# Mutants of a minibinder against LytO

The target is the peptidase C51 domain of the probable autolysin LytO from Staphylococcus aureus.

Target sequence: KNEFIEWLKTSEGKQFNVDLWYGFQCFDYANAGWKVLFGLLLKGLGAKDIPFANNFDGLATVYQNTPDFLAQPGDMVVFGSNYGAGYGHVAWVIEATLDYIIVYEQNWLGGGWTDGIEQPGWGWEKVTRRQHAYDFPMWFIR

Starting binder sequence: NEEKKSIYKTMENIFDELYKNFKKAFSRKTGGNKDKIKALEELYEDSKKELKDLYDEIVDKKPVDEFLSELPSLMEEKHLKFKDLYDKHV

The two are predicted to dock like this:
């Protein structure tokens, strides 16, 4: 866990395209982290499908955002279909309080379709630290 | 159909835990009010039936990708309904 948290911190500003398809998507960064943890790739048509399309037995537990839920550093957070043009969004939690989470993420601003070519001024194709409110629906994979 | 069944079982477990966690918080915030807790329980039971009915309708009719898309969408809807009910009474 501590080693993964350090990997997350060192990943800021980097770009990950694990599937070599559609550039630097949020799902690519989730897969980069999942590979570090388990040597496995996540299944899903979009990020919103991750909690349901994967067998996490022996690896992780899916939690839901419910009243009084507190995320932890190292959680994978999954956003629902109101994000990512209906595909959802996924990120890695680095800090959390009861009021907000702070994540590292790719493609929150939608610019990850670059085929690895950096586009100045967007910031979305690089792993970026960002604060998000807890939302509904939202899932956390620990 | 084993993959679809596995997905459904995973969703069912997640939905049951969603209910348990909302119920715990709901009970605390409402002081154990039986009428409000009953409303939450009814939403849970109705929603669980809807999930099962949808699964039964589509399990033999749709490819895995489409199957995966339809069930999680209903789960999102139900998560929001639990939140709305909680906000109304808390």
């Amino acid at each position: 866990k501590n080693e993964f948290i350090e990997w997350l911190k060192t990943s800021e500003g980097k770009q990950f395209n694990v599937d070599l398809w559609y550039g630097f998507q949020c799902f690519d960064y989730a897969n980069a982290g999942w590979k570090v943890l388990f040597g496995l790739l996540l299944k899903g048509l979009g990020a919103k499908d991750i909690p349901f399309a994967n067998n996490f037995d022996g690896l992780a537990t899916v939690y839901q955002n419910t009243p009084d839920f507190l995320a932890q550093p190292g959680d994978m957070v999954v956003f629902g279909s109101n994000y990512g043009a209906g595909y959802g969004h996924v990120a890695w939690v680095i800090e959390a309080t009861l009021d907000y989470i702070i994540v590292y993420e790719q493609n929150w601003l939608g610019g990850g379709w670059t085929d690895g070519i950096e586009q100045p001024g967007w910031g979305w194709e690089k792993v970026t630290r960002r604060q998000h409110a807890y939302d509904f629906p939202m899932w956390f994979i620990r | 159909n084993e993959e679809k069944k596995s997905i459904y079982k995973t969703m069912e477990n997640i939905f049951d835990e969603l209910y348990k966690n909302f119920k715990k918080a709901f009970s605390r915030k409402t002081g154990g009010n039986k009428d409000k807790i009953k409303a939450l329980e009814e939403l849970y039971e109705d929603s669980k039936k809807e999930l099962k009915d949808l699964y039964d309708e589509i399990v033999d009719k749709k490819p895995v990708d489409e199957f995966l898309s339809e069930l999680p969408s209903l789960m999102e809807e139900k998560h929001l309904k639990f939140k709305d009910l909680y906000d109304k009474h808390v």

All structures and effects described here are predicted, and none comes from a binding measurement.

## 1. p.Leu18Phe

With the starting binder as the reference, what does p.Leu18Phe in helix 1 do?

Prediction: The mutation is predicted to be helpful. Leucine touches only target Gln64, whereas phenylalanine also reaches Asn65 and Thr66. Covering more of this surface with a flat ring probably outweighs the losses elsewhere, including the backbone hydrogen bond from binder Ile14 to target Gln64. This mutant becomes the reference.

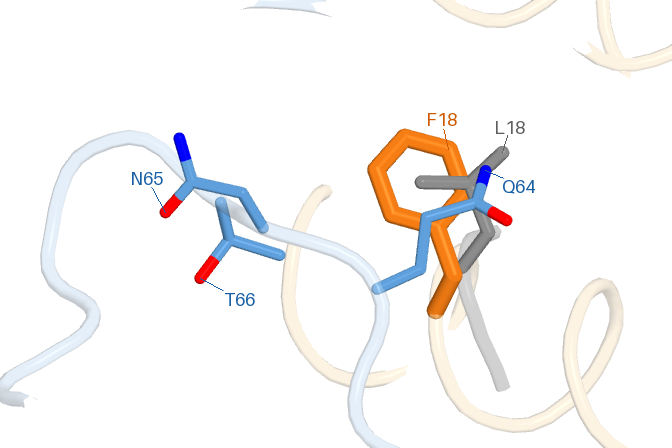
The p.Leu18Phe site, with the old side chain gray, the new one orange, and target Gln64, Asn65 and Thr66 blue. Each close-up shows one of several predicted models, with close polar atoms joined by dashes; the description keeps to bonds found in a majority of the models.

## 2. p.Glu76His

How does p.Glu76His, in helix 3, compare with the reference?

Prediction: Predicted affinity is lower. Glutamate hydrogen-bonds to both the backbone and side chain of target Ser81. Histidine stays against target Pro137 and Trp139 and reaches Lys48, but gives up both bonds and the negative charge, which may account for the drop. The binder keeps Glu76.

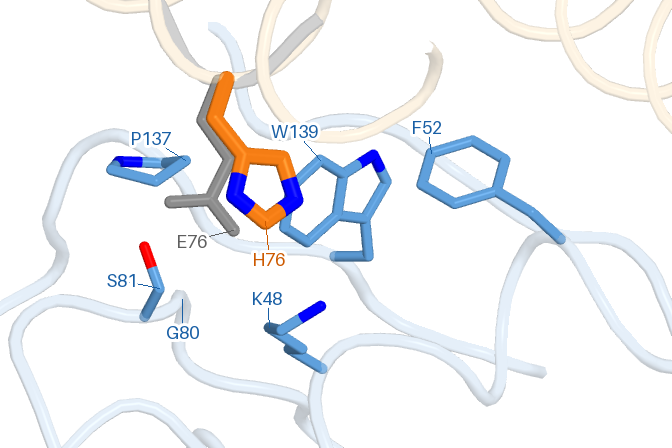
The p.Glu76His site with target Lys48, Ser81, Pro137 and Trp139.

## 3. p.His79Ser

What happens when p.His79Ser shortens a side chain in helix 3?

Prediction: Predicted affinity is higher. Histidine contacts target Gln64, Asn65, Phe136 and Pro137 and hydrogen-bonds to the Asn65 backbone; serine only hydrogen-bonds to Gln64. However, binder Phe18 and Phe22 gain contact with target Phe136, and binder Ala25 with target Pro67, so the smaller residue may let helix 1 settle closer. The mutation is carried forward.

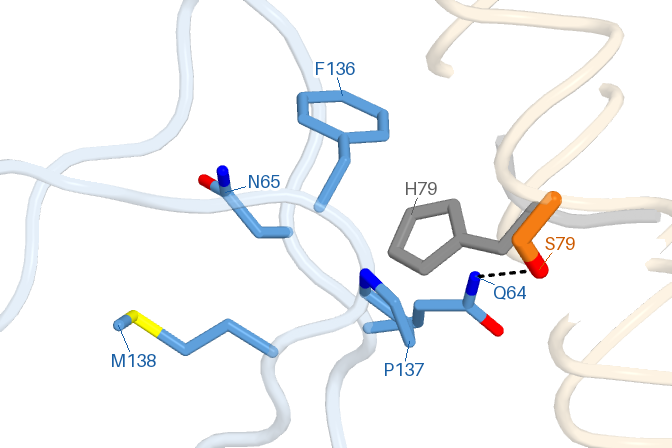
Target Gln64, Asn65, Phe136 and Pro137 around p.His79Ser.

## 4. p.Met11Trp

What is the effect of p.Met11Trp in helix 1?

Prediction: This mutant has higher predicted affinity. Methionine meets only target Phe52, while tryptophan spans Pro51, Phe52, Val62 and Trp139, a nonpolar patch that plausibly suits its broad ring. Binder Leu71 also reaches target Phe52, and binder Ser79 trades its hydrogen bond for contact with target Pro137. The reference now includes Trp11.

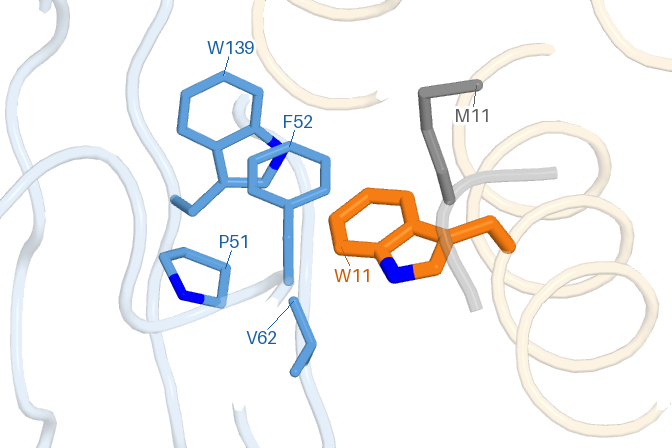
The p.Met11Trp site with target Pro51, Phe52, Val62 and Trp139.

## 5. p.Phe22Met

Does exchanging a ring for a flexible chain in helix 1, through p.Phe22Met, matter?

Prediction: The exchange is predicted to be harmless. Methionine preserves phenylalanine's contacts with target Pro67 and Phe136 and adds Thr66, suggesting that a long nonpolar chain can stand in for the ring. With no clear gain, the reference retains Phe22.

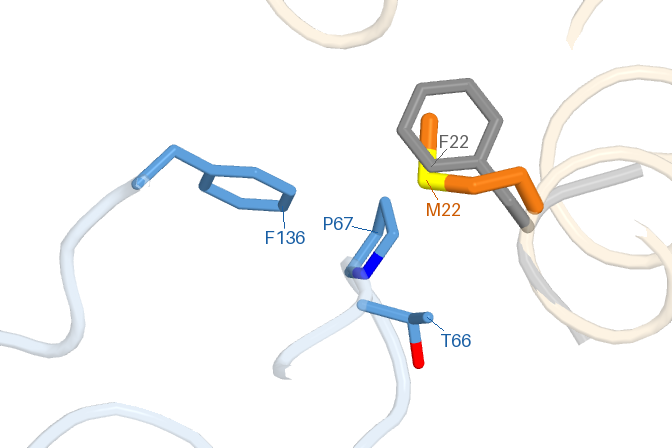
Target Thr66, Pro67 and Phe136 beside p.Phe22Met.

## 6. p.Ser73Leu

How does the binder respond to p.Ser73Leu in helix 3?

Prediction: Predicted affinity is essentially unchanged. Neither serine nor leucine makes lasting contact with the target, so the added nonpolar surface presumably has nothing to rest against. The mutation is not kept.

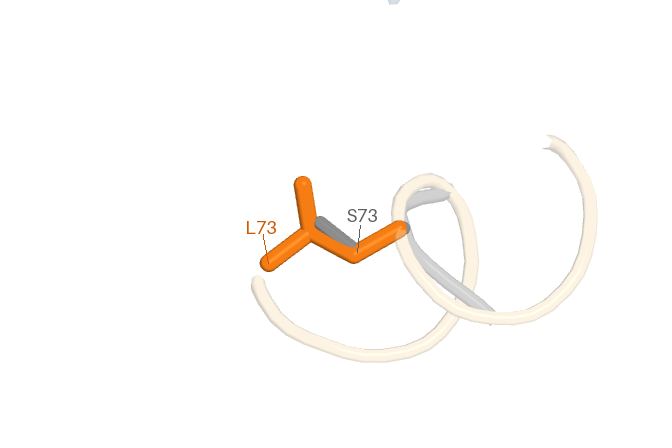
The p.Ser73Leu site, with no target residue near enough to be drawn.

## 7. p.Pro72Ile

What follows from replacing a helix 3 proline through p.Pro72Ile?

Prediction: The predicted effect is neutral. Isoleucine keeps proline's contact with target Phe52 and adds Lys48 and Asp49. Binder Thr10 and Ile14 also gain contacts, but binder Trp11 loses target Pro51, Val62 and Trp139. Gains and losses may cancel, and the reference stands.

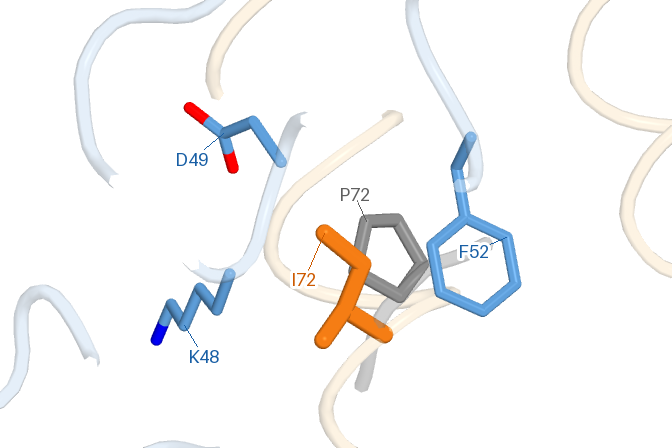
The p.Pro72Ile site with target Lys48, Asp49 and Phe52.

## 8. p.Tyr86Glu

Near the end of helix 3, what does p.Tyr86Glu do?

Prediction: It is predicted to be harmful. Tyrosine rests against target Pro67, which glutamate only grazes. Aromatic rings stack well on proline, and a shorter, charged side chain is probably a poor substitute. The binder keeps Tyr86.

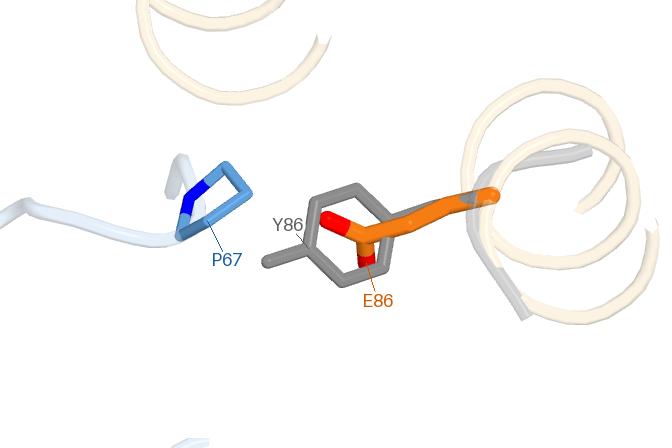
Target Pro67 beside p.Tyr86Glu.

## 9. p.Ala25Phe

How does the added bulk of p.Ala25Phe in helix 1 fare?

Prediction: Predicted affinity is slightly lower. Alanine touches target Pro67, and phenylalanine extends to Asp68. Meanwhile the salt bridge from binder Arg28 to target Asp68 disappears, as do the contacts of binder Asn21 with target Thr66 and binder Phe22 with target Phe136. The ring may crowd its neighbours, and it is not adopted.

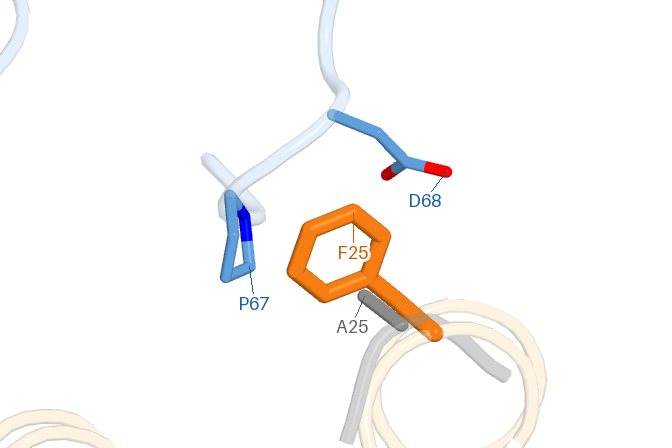
The p.Ala25Phe site with target Pro67 and Asp68.

## 10. p.Glu76Asn

What happens when p.Glu76Asn replaces an acid with a neutral amide?

Prediction: The mutant's predicted affinity is lower. Asparagine retains both hydrogen bonds to target Ser81 and the contact with Pro137, and gains Trp139, but no longer fits closely against Gly80 and Ser81. The bonds alone therefore seem insufficient; glutamate's length or charge may also matter. The reference is unchanged.

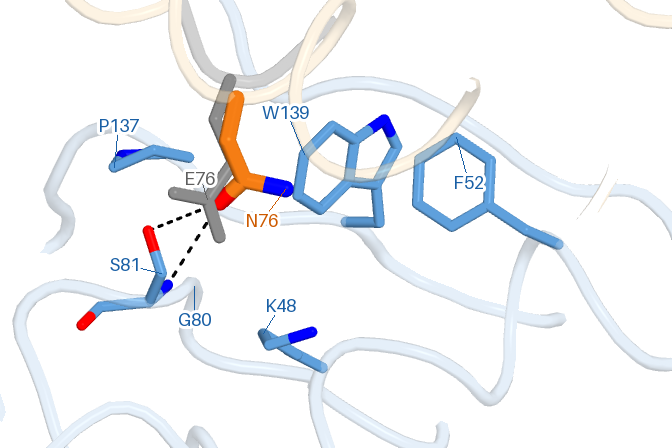
Target Gly80, Ser81, Pro137 and Trp139 around p.Glu76Asn.

## 11. p.Trp11Lys

What does p.Trp11Lys, which puts a positive charge in helix 1, change?

Prediction: Predicted affinity stays about the same. Of tryptophan's nonpolar contacts, lysine keeps only target Phe52, but it hydrogen-bonds to the backbone of target Pro51, Phe52 and Asn54. Binder Pro72 also gains target Lys48 and Asp49. These interactions appear to compensate for the missing ring. Trp11 remains in the reference.

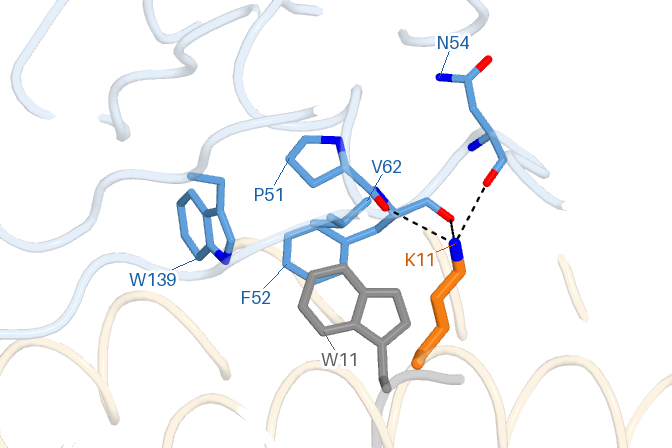
The p.Trp11Lys site with target Pro51, Phe52, Asn54, Val62 and Trp139.

## 12. p.Glu76Phe

How does the aromatic mutant p.Glu76Phe compare?

Prediction: The mutation is predicted to be harmful. Phenylalanine lies against target Gly80, Asn82 and Pro137, but its ring cannot supply glutamate's hydrogen bonds to Ser81, a likely part of the cost. Binder Leu80 also loses target Pro137. The mutant is set aside.

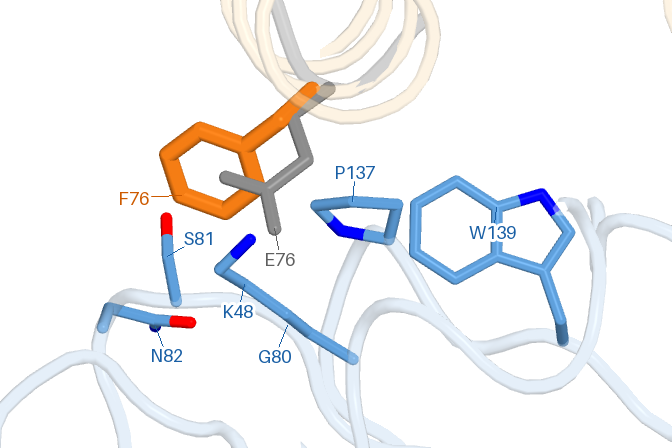
Target Gly80, Ser81, Asn82 and Pro137 around p.Glu76Phe.

## 13. p.Ala25His

What is the effect of the polar ring introduced by p.Ala25His?

Prediction: Predicted affinity is lower. Histidine adds target Asp68 to alanine's contact with Pro67, while binder Asn21 and Phe22 lose target Thr66 and Phe136, respectively. The salt bridge of binder Arg28 survives, so the contacts do not explain why the drop is clearer than with phenylalanine. The binder keeps Ala25.

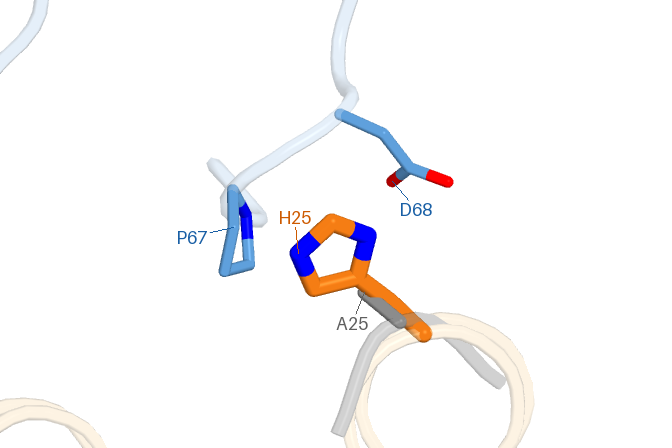
The p.Ala25His site with target Pro67 and Asp68.

## 14. p.Glu76Leu

What does the branched, nonpolar side chain of p.Glu76Leu do?

Prediction: Predicted affinity is far lower. Leucine touches target Asn82 and Pro137 but loses glutamate's hold on Gly80 and Ser81. In the other contacting helix, binder Trp11 parts from target Pro51, Val62 and Trp139. This wider rearrangement may compound the loss of the hydrogen bonds. The reference stands.

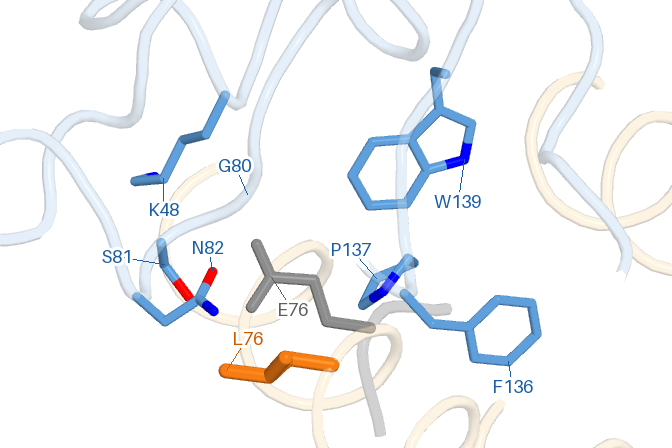
Target Gly80, Ser81, Asn82 and Pro137 around p.Glu76Leu.

## 15. p.Phe22Val

How does p.Phe22Val, a smaller but still nonpolar choice, fare?

Prediction: It is predicted to be very harmful. Valine touches only target Thr66, giving up Pro67 and Phe136. Since methionine reaches both and is tolerated, valine is probably too short to bridge these two target loops. The binder retains Phe22.

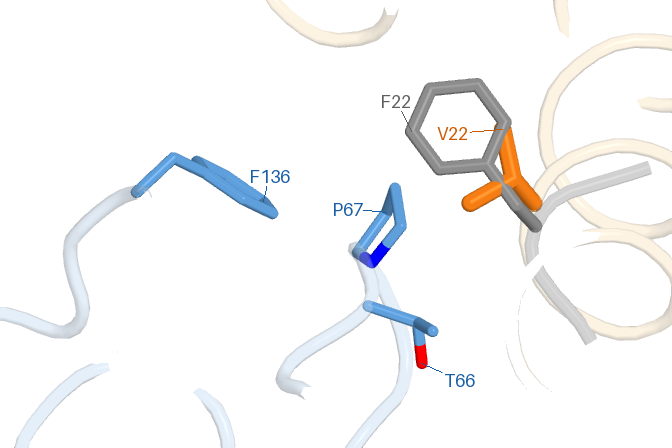
The p.Phe22Val site with target Thr66, Pro67 and Phe136.

## 16. p.Ala25Leu

What follows from p.Ala25Leu in helix 1?

Prediction: The mutation is predicted to be harmless, with no gain. Leucine reaches target Asp68 as well as Pro67. Binder Asn21, Phe22 and Arg28 suffer the same losses as with p.Ala25Phe, but new contacts of binder Phe22 with target Thr66 and binder Leu80 with target Phe136 may offset them. The reference is unchanged.

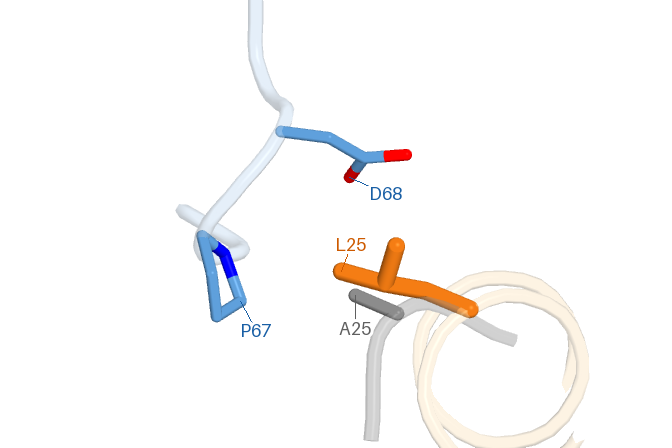
Target Pro67 and Asp68 beside p.Ala25Leu.

## The resulting design and what the target favors

The best design combines p.Met11Trp, p.Leu18Phe and p.His79Ser. Its predicted affinity is far higher than that of the starting binder, and its interface is modelled with moderate confidence.

Final binder sequence: NEEKKSIYKTWENIFDEFYKNFKKAFSRKTGGNKDKIKALEELYEDSKKELKDLYDEIVDKKPVDEFLSELPSLMEEKSLKFKDLYDKHV

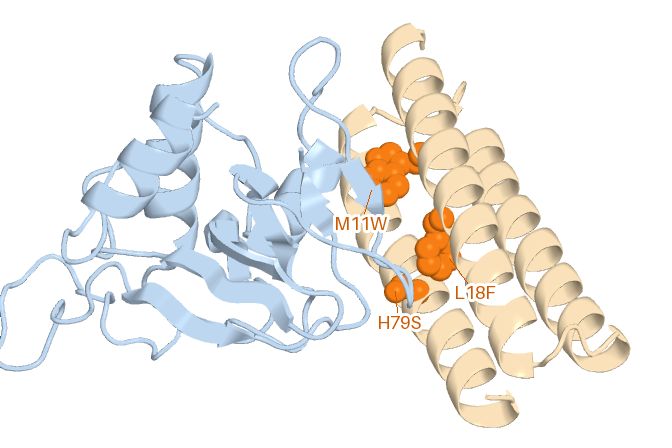
The whole final complex, with the target pale blue, the binder pale orange and the side chains that differ from the start as orange spheres.

In binder helix 1, the predictions favor side chains long enough to engage several target residues. Position 11 takes tryptophan on the patch around target Phe52, or lysine bonded to the nearby backbone. Position 18 favors phenylalanine over leucine along target Gln64 to Thr66, and position 22 takes phenylalanine or methionine between target Pro67 and Phe136.

In helix 3, they favor glutamate at 76, hydrogen-bonded to target Ser81, a small serine rather than histidine at 79, and tyrosine at 86 against target Pro67. Isoleucine at 72 and leucine at 73 make little predicted difference.

The predictions argue against every replacement tried for binder Glu76, especially leucine, and against valine at 22, glutamate at 86, and rings at 25, where alanine suffices and leucine is tolerated.